An arginine projects from the target's first helix, a positive charge on the rim of a site rich in leucine, valine and phenylalanine. The target is a bacterial transcriptional regulator of the Rrf2 family, and the design facing it is an 82-residue minibinder. Nothing here is measured: every structure and every outcome is a prediction.

Target sequence: MFSQTFEYALRAVVFLAERPNSRWTANQIAEAVQVPAGYLAKVMQILAKKEIVKSQRGLNGGFSLARNPDELTVYEVLTIVDPLPRIRQCPLNIESHKVNLCALHRKLDTSMEMVEQSLRDTKISELFAGEPIFPQA

Starting binder: GDDDDDDDDEIEKKEEKIVEAFEALPKYAKKLNKNGGKNRLEDVIDFVRLLFRAYAQFASDPDDDDDLDEFLEALRELAKSS

Modelled complex:
């Protein structure tokens, strides 16, 4: 639910990465990756502002990927469109449990760092290596 | 009937759920890195969706158990996928 922007952004980025020599309108991308067109238009504006995609106006305008998919990571897309929140306090919100809950809290943070590193290591080109995810019509 | 001291039992149940989530996350992250299939897009999307649910549970009202239970069940399903 709250990662919906990331989901749509990642689909759009993969679609464009599979097609490096073409430009596509937001509506064309939305149709191809099965995303509501109005929402994808907003997602593409965010990606363009952050230079993940580039846009061109005019008759043959549209979006294309601005980054090398062998260098662009899943983590970059995530943190640009939908950054992970930080754990701000004890998940049980109980002041008397500071010693034990602090240790659990630190272990959760360590696990989250490992997860973030996994996303930093995943390139966009790896998501469709082998076969295209969104084949062209 | 049970005693009126159910508050300690509820805290222990939440601790058990948090420990369960803690033990599952590194295993799933390791599975994402080792997935030999090259159509990983859906797996990444599902994993990030679970991360947002987990962060929401731990950053919000700790008395709302439904999101934590859903998160733990989704982790179990992903761990079973073959």
């Amino acid at each position: 639910m709250f990662s919906q922007t990331f989901e749509y952004a990642l689909r759009a980025v993969v679609f464009l990465a599979e097609r490096p020599n073409s430009r596509w309108t937001a509506n064309q991308i939305a149709e191809a990756v099965q995303v509501p067109a109005g929402y994808l238009a907003k997602v593409m504006q965010i990606l363009a502002k952050k230079e993940i995609v580039k846009s061109q106006r005019g008759l043959n305008g549209g979006f294309s990927l601005a980054r090398n998919p062998d260098e662009l990571t899943v983590y970059e897309v995530l943190t640009i469109v939908d950054p992970l929140p930080r754990i701000r306090q004890c998940p049980l919100n109980i002041e008397s449990h500071k010693v034990n809950l602090c240790a659990l809290h630190r272990k959760l943070d360590t696990s989250m760092e490992m997860v973030e590193q996994s996303l930093r290591d995943t390139k966009i080109s790896e998501l469709f290596a082998g076969e295209p995810i969104f084949p062209q019509a | 009937g049970d005693d009126d001291d159910d508050d300690d039992d509820e805290i222990e149940k939440k601790e058990e759920k948090i420990v369960e989530a803690f033990e599952a996350l590194p295993k799933y992250a390791k599975k994402l890195n080792k997935n030999g299939g090259k159509n990983r897009l859906e797996d990444v999307i599902d994993f990030v969706r679970l991360l947002f649910r987990a962060y929401a549970q731990f950053a919000s009202d700790p008395d709302d158990d439904d999101d934590l239970d859903e998160f733990l069940e989704a982790l179990r399903e992903l761990a079973k996928s073959s």

That arginine, the target's R11, begins paired with the binder's E42. The binder lays its first helix along the target's L108 to S118 and its second across L10, V74, L78 and L84. Each round applies a script's edits to the parent, the best design so far. Edits always name binder residues.

## Round 1: positions 29, 42 and 51

What does A29Y + E42Q + L51R do? Predicted binding is about the same, so the parent stays. In the second helix, R51 keeps leucine's contacts with the target's L84, M112 and V115 and adds a salt bridge to E116. The binder's Y29 gains a hydrogen bond to the target's T122, but Q42 gives up the salt bridge to R11. Gains and losses may cancel.

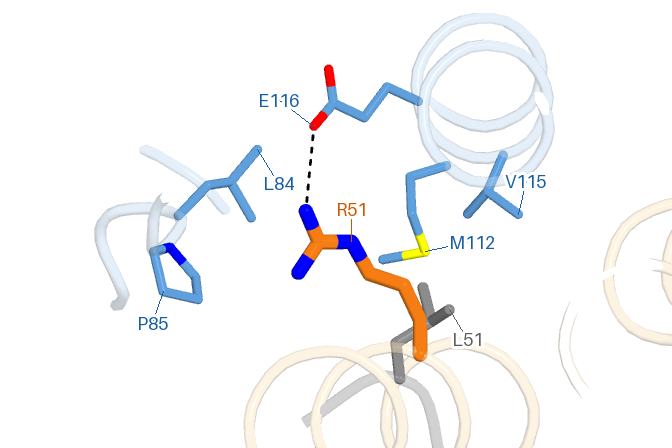
L51R beside the target's L84, M112, V115 and E116, with the old side chain gray, the new one orange and target residues blue. Here and below, any dashes link polar atoms that lie close in one sampled model; the discussion ignores those that don't recur across predictions.

## Round 2: positions 27 and 52

How does K27E + F52Q fare? It is a better predicted binder and becomes the parent. The second helix's F52 lay among the target's F2, S3, L78, D82 and L84, whereas Q52 hydrogen-bonds to D82. An amide plausibly suits that acidic neighbor better than a greasy ring. Position 27 makes no lasting contact either way, though its charge reversal could contribute.

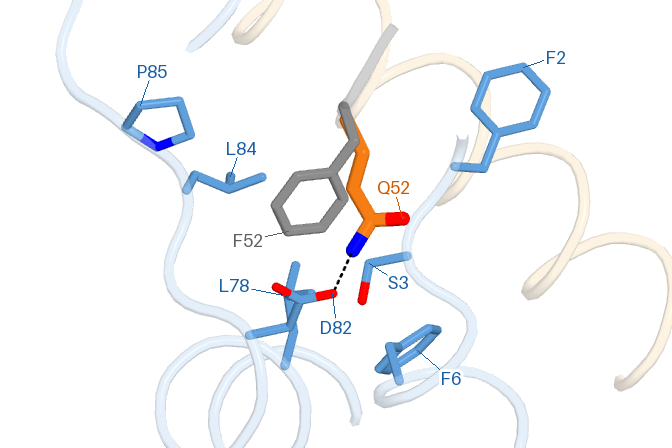
F52Q with the target's F2, L78, D82 and L84.

## Round 3: positions 15, 25 and 55

Where does E15K + L25K + Y55M lead? Predicted binding is weaker, and the variant cannot be placed reliably on the target. The parent's Y55, in the second helix, rests against the target's L84, P85, I87 and M112 and hydrogen-bonds to E116, which methionine cannot match. The new first-helix lysines also bring positive charge near hydrophobic surface, so the cause is uncertain.

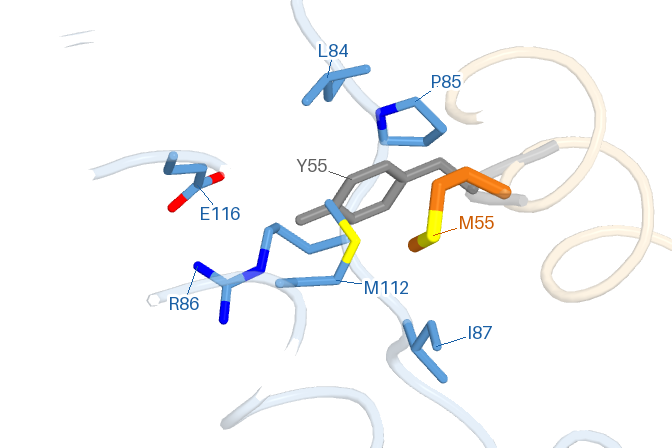
Y55M near the target's L84, P85, M112 and E116.

## Round 4: positions 47, 51 and 53

What comes of F47L + L51N + R53F, all in the second helix? The set is predicted to be harmful. L47 and N51 still reach the target's V115 but lose L119 and M112 respectively, and F53 drops arginine's contact with the target's F2. Shorter side chains at 47 and 51 probably leave this hydrophobic stretch less covered.

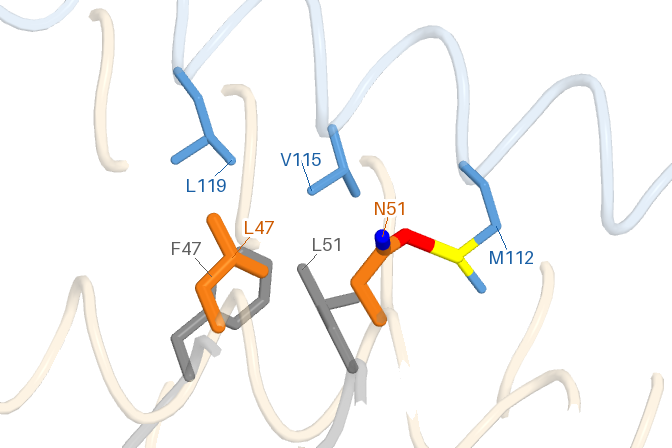
L51N and F47L facing the target's M112, V115 and L119.

## Round 5: positions 41 and 55

What happens with L41K + Y55I? The result is a poorer predicted binder with no dependable docked structure. L41, early in the second helix, sits among the target's L10, I133 and F134, a costly place to bury a charge. Isoleucine at 55 removes both ring and hydroxyl, so either edit could be responsible.

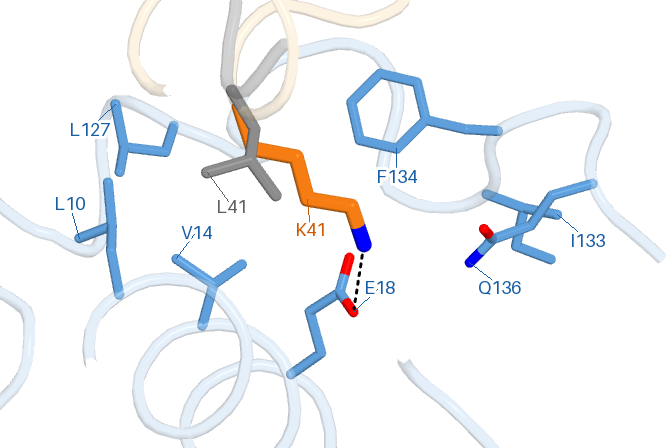
L41K among the target's L10, V14, I133 and F134.

## Round 6: positions 8, 10 and 26

How about D8E + E10K + P26L in the first helix? Predicted binding is stronger, and all three edits carry forward. L26 keeps proline's contacts with the target's M114 and V115, though not S111, while E8 reaches I94 and K10 stays clear of the target. The binder's I11, E16 and V19 also settle against the target's L92, L104 and L108. Removing a mid-helix proline may help the whole helix seat itself.

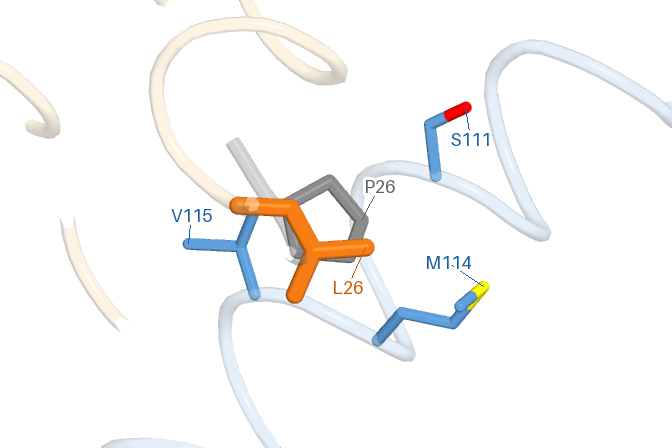
P26L next to the target's S111, M114 and V115.

## Round 7: positions 33, 40 and 55

What is the effect of N33D + R40L + Y55F? This variant is a poorer predicted binder. F55 keeps the ring against the target's L84, P85 and M112 but has no hydroxyl for E116. L40 adds contact with the target's E126, and D33 only grazes S118, as asparagine did. The missing hydrogen bond is a reasonable suspect, although several first-helix contacts vanish too.

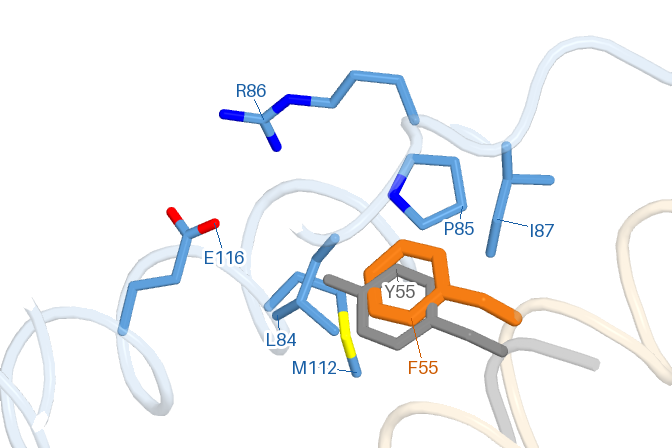
Y55F with the target's L84, P85, M112 and E116.

## Round 8: positions 12, 40 and 55

How does E12T + R40Q + Y55W compare? Predicted binding is weaker. W55 spreads onto the target's R86, I87 and P91 but leaves L84 and, again, loses the hydrogen bond to E116. In the first helix, T12 lets go of the target's H97 and L101, while Q40 still meets L127. The larger ring evidently does not offset the combined losses.

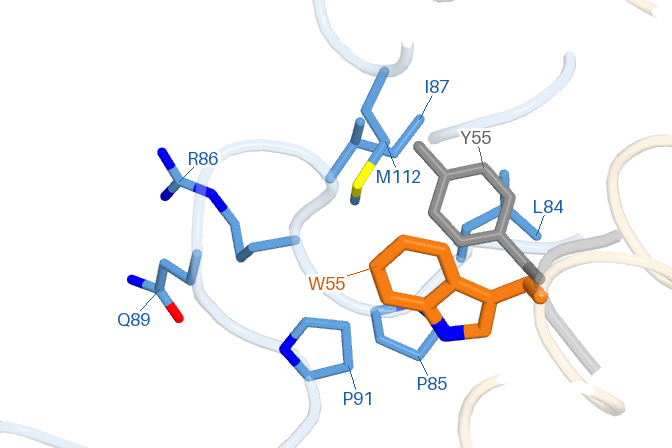
Y55W beside the target's P85, R86, I87, P91 and M112.

## Round 9: positions 22, 41 and 51

What does F22Y + L41M + L51I bring? Together they are predicted to be harmful. M41 adds the target's R11 and V14 to its neighbors, and I51 adds L84 and L119. However, Y22 in the first helix loses the target's M112, and the binder shifts, giving up contacts made by its E8, I11 and E16. Local gains may come at the expense of the overall fit.

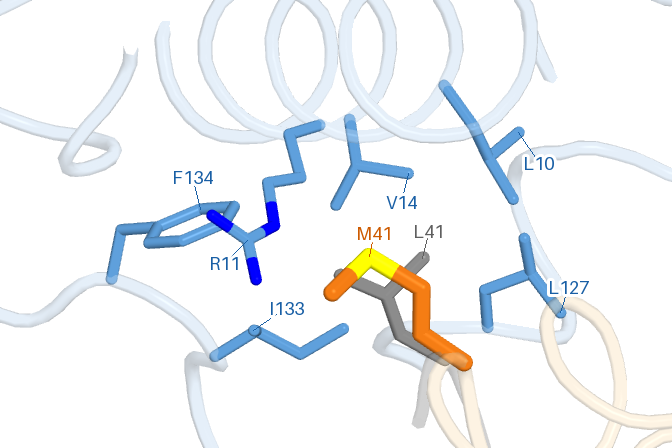
L41M among the target's L10, R11, V14, I133 and F134.

## Round 10: positions 15, 44 and 51

What follows from E15M + V44M + L51R? Predicted binding is stronger, making this the new parent. M15 extends from the target's L104 to L108, trading a charge for a hydrophobic side chain among leucines. In the second helix, M44 adds the target's L10 and T122 to V74 and L127.

R51 lays its long carbon stem along the target's V115 and L119 and forms a salt bridge with E116. It also appeared in round 1 without a net gain, so it cannot claim the credit alone.

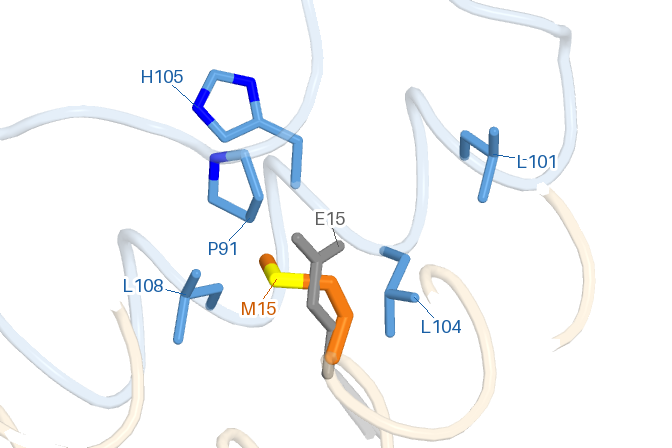
E15M near the target's L101, L104, H105 and L108.

## Round 11: positions 12, 19 and 33

How does the first helix take E12I + V19I + N33K? The trio is predicted to be helpful and is carried forward. I12 puts a hydrophobic side chain against the target's L101, and I19 adds L104 to valine's contacts with K107 and L108. K33 only brushes the target's D121, T122 and E126. Better coverage of the leucines is a likely explanation, perhaps aided by charge attraction.

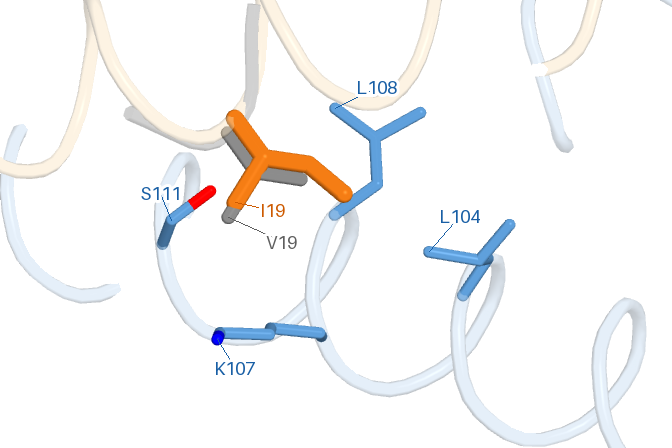
V19I against the target's L104, K107 and L108.

## Round 12: positions 40 and 49

What changes with R40M + R49G in the second helix? The pair is predicted to be harmless but no improvement, so the parent stays. M40 keeps contact with the target's L127 but loses a hydrogen bond to the E126 backbone, and G49 forfeits the salt bridge to E7. These polar links appear dispensable, perhaps because water competes for them.

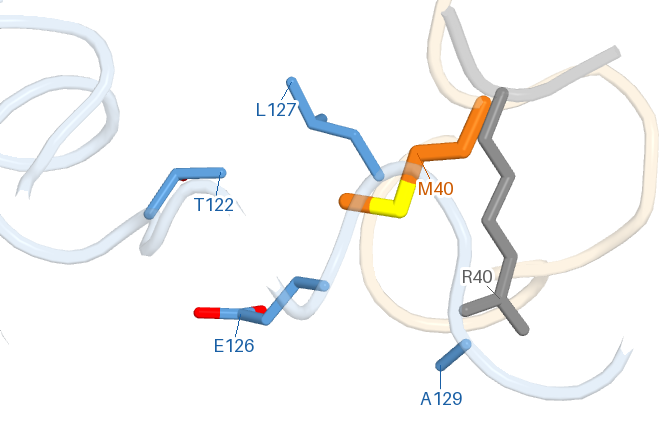
R40M with the target's T122, E126 and L127.

## Round 13: positions 41, 47 and 48

What does L41Y + F47D + V48N produce? Predicted binding is much weaker, and no reliable complex emerges. The parent's F47 covers the target's V115 and L119, and its V48 covers F6 and L78. Aspartate and asparagine would bury polar groups there, while tyrosine may crowd the target's L10, V14 and F134.

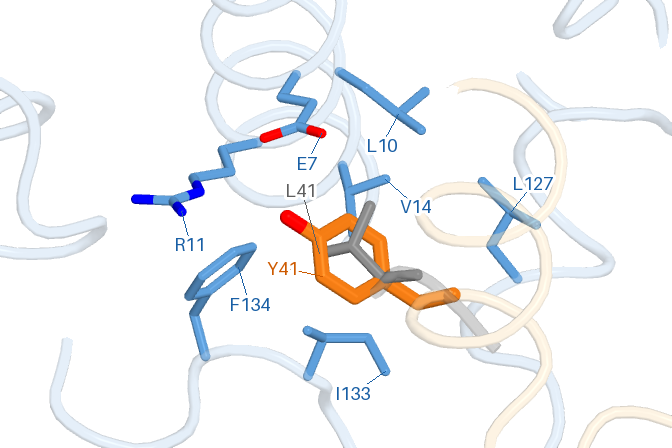
L41Y among the target's L10, V14, I133 and F134.

## Round 14: positions 35 and 58

Where does N35K + F58L leave things? Predicted binding is essentially unchanged, and the parent is kept. L58, late in the second helix, retains the target's P91 but loses L92, L108 and M112. Position 35 stays out of contact. The contacts do not explain why so little changes.

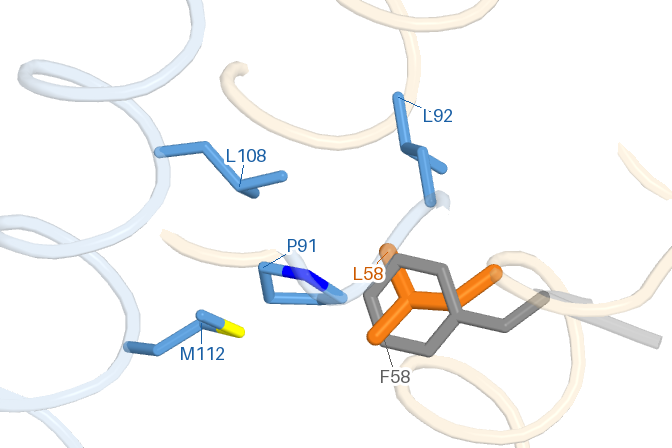
F58L near the target's P91, L92, L108 and M112.

## Round 15: positions 16, 49 and 51

How does E16P + R49H + R51P turn out? It is a far poorer predicted binder, without a trustworthy placement. Proline lacks the backbone hydrogen a helix relies on, and here each helix receives one. The edits also remove the arginines that paired with the target's E7 and E116, though round 12 suggests the E7 link matters little.

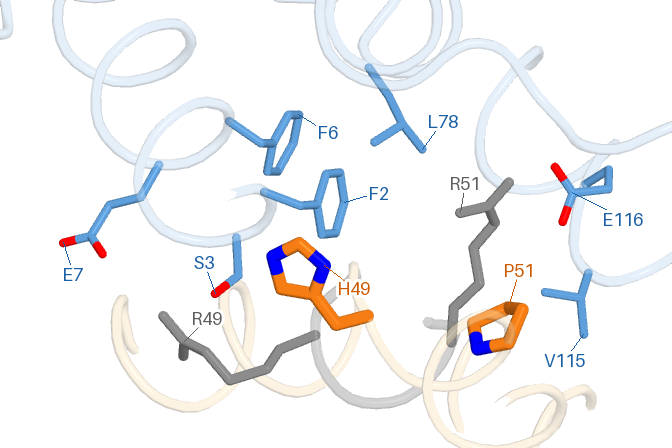
R51P and R49H laid onto the parent's pose, with the target's E7, V115 and E116.

## Round 16: positions 51, 58 and 61

What about R51P + F58L + D61G? Predicted binding is much weaker. P51 touches the target's L84 but abandons V115, L119 and the E116 salt bridge, and the binder's Y55 loses its packing against E116 too. F58L was tolerated in round 14, and loop position 61 makes no lasting contact, so the helical proline is the likeliest cause.

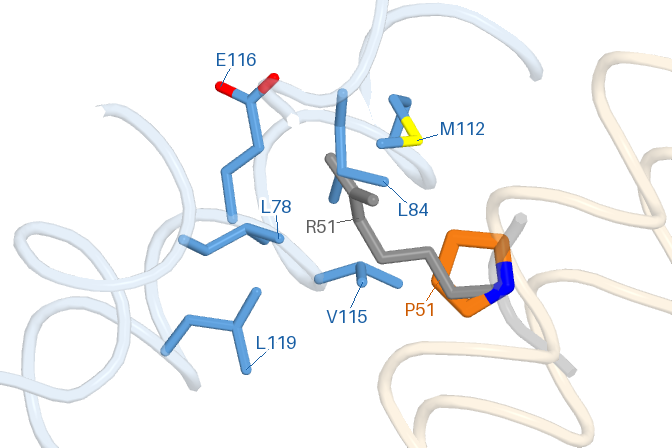
R51P beside the target's L84, V115, E116 and L119.

## Round 17: positions 15, 16 and 41

What results from M15E + E16V + L41G? The combination is predicted to be harmful. E15 gains a hydrogen bond to the target's H105 but loses L92, and V16 hardly reaches L104. G41 makes a backbone hydrogen bond with the target's L127, yet has no side chain for L10, V14, I133 and F134. The new bonds probably cannot repay the lost hydrophobic packing.

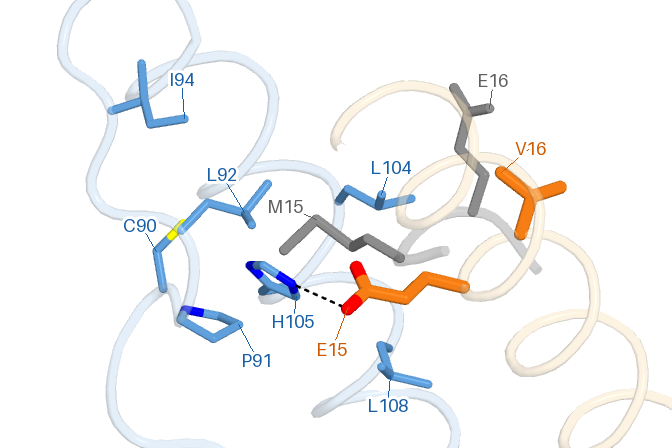
M15E and E16V near the target's L92, L104, H105 and L108.

## What this target wants

The best design comes from round 11 and carries the edits of rounds 2, 6, 10 and 11. It is a far better predicted binder than the start, with a confidently modelled interface.

Final binder: GDDDDDDEDKIIKKMEKIIEAFEALLEYAKKLKKNGGKNRLEDMIDFVRLRQRAYAQFASDPDDDDDLDEFLEALRELAKSS

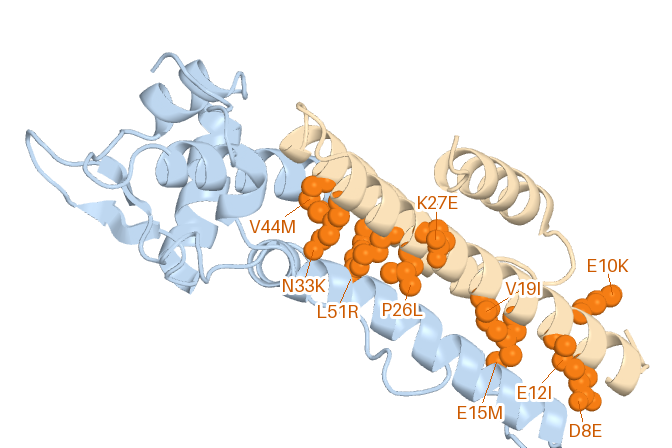
The final complex, with the target pale blue, the binder pale orange and side chains that differ from the start as orange spheres.

Because edits came in groups, individual preferences are inferences. On the binder's first helix, the predictions favor hydrophobic side chains at 12, 15 and 19 against the target's L101, L104 and L108, with F22 and L26 continuing toward M112 and M114. On its second, they favor leucine at 41, where every replacement came in a poorer predicted binder, and hydrophobic residues at 44, 47 and 48.

The favored polar residues have specific partners: the binder's Q52 meets the target's D82, while R51 and Y55 share the target's E116. Binder positions 40, 49 and 58 look more forgiving. The predictions argue against prolines inside the helices, charged or polar groups at 41, 47 and 48, and giving up the tyrosine at 55.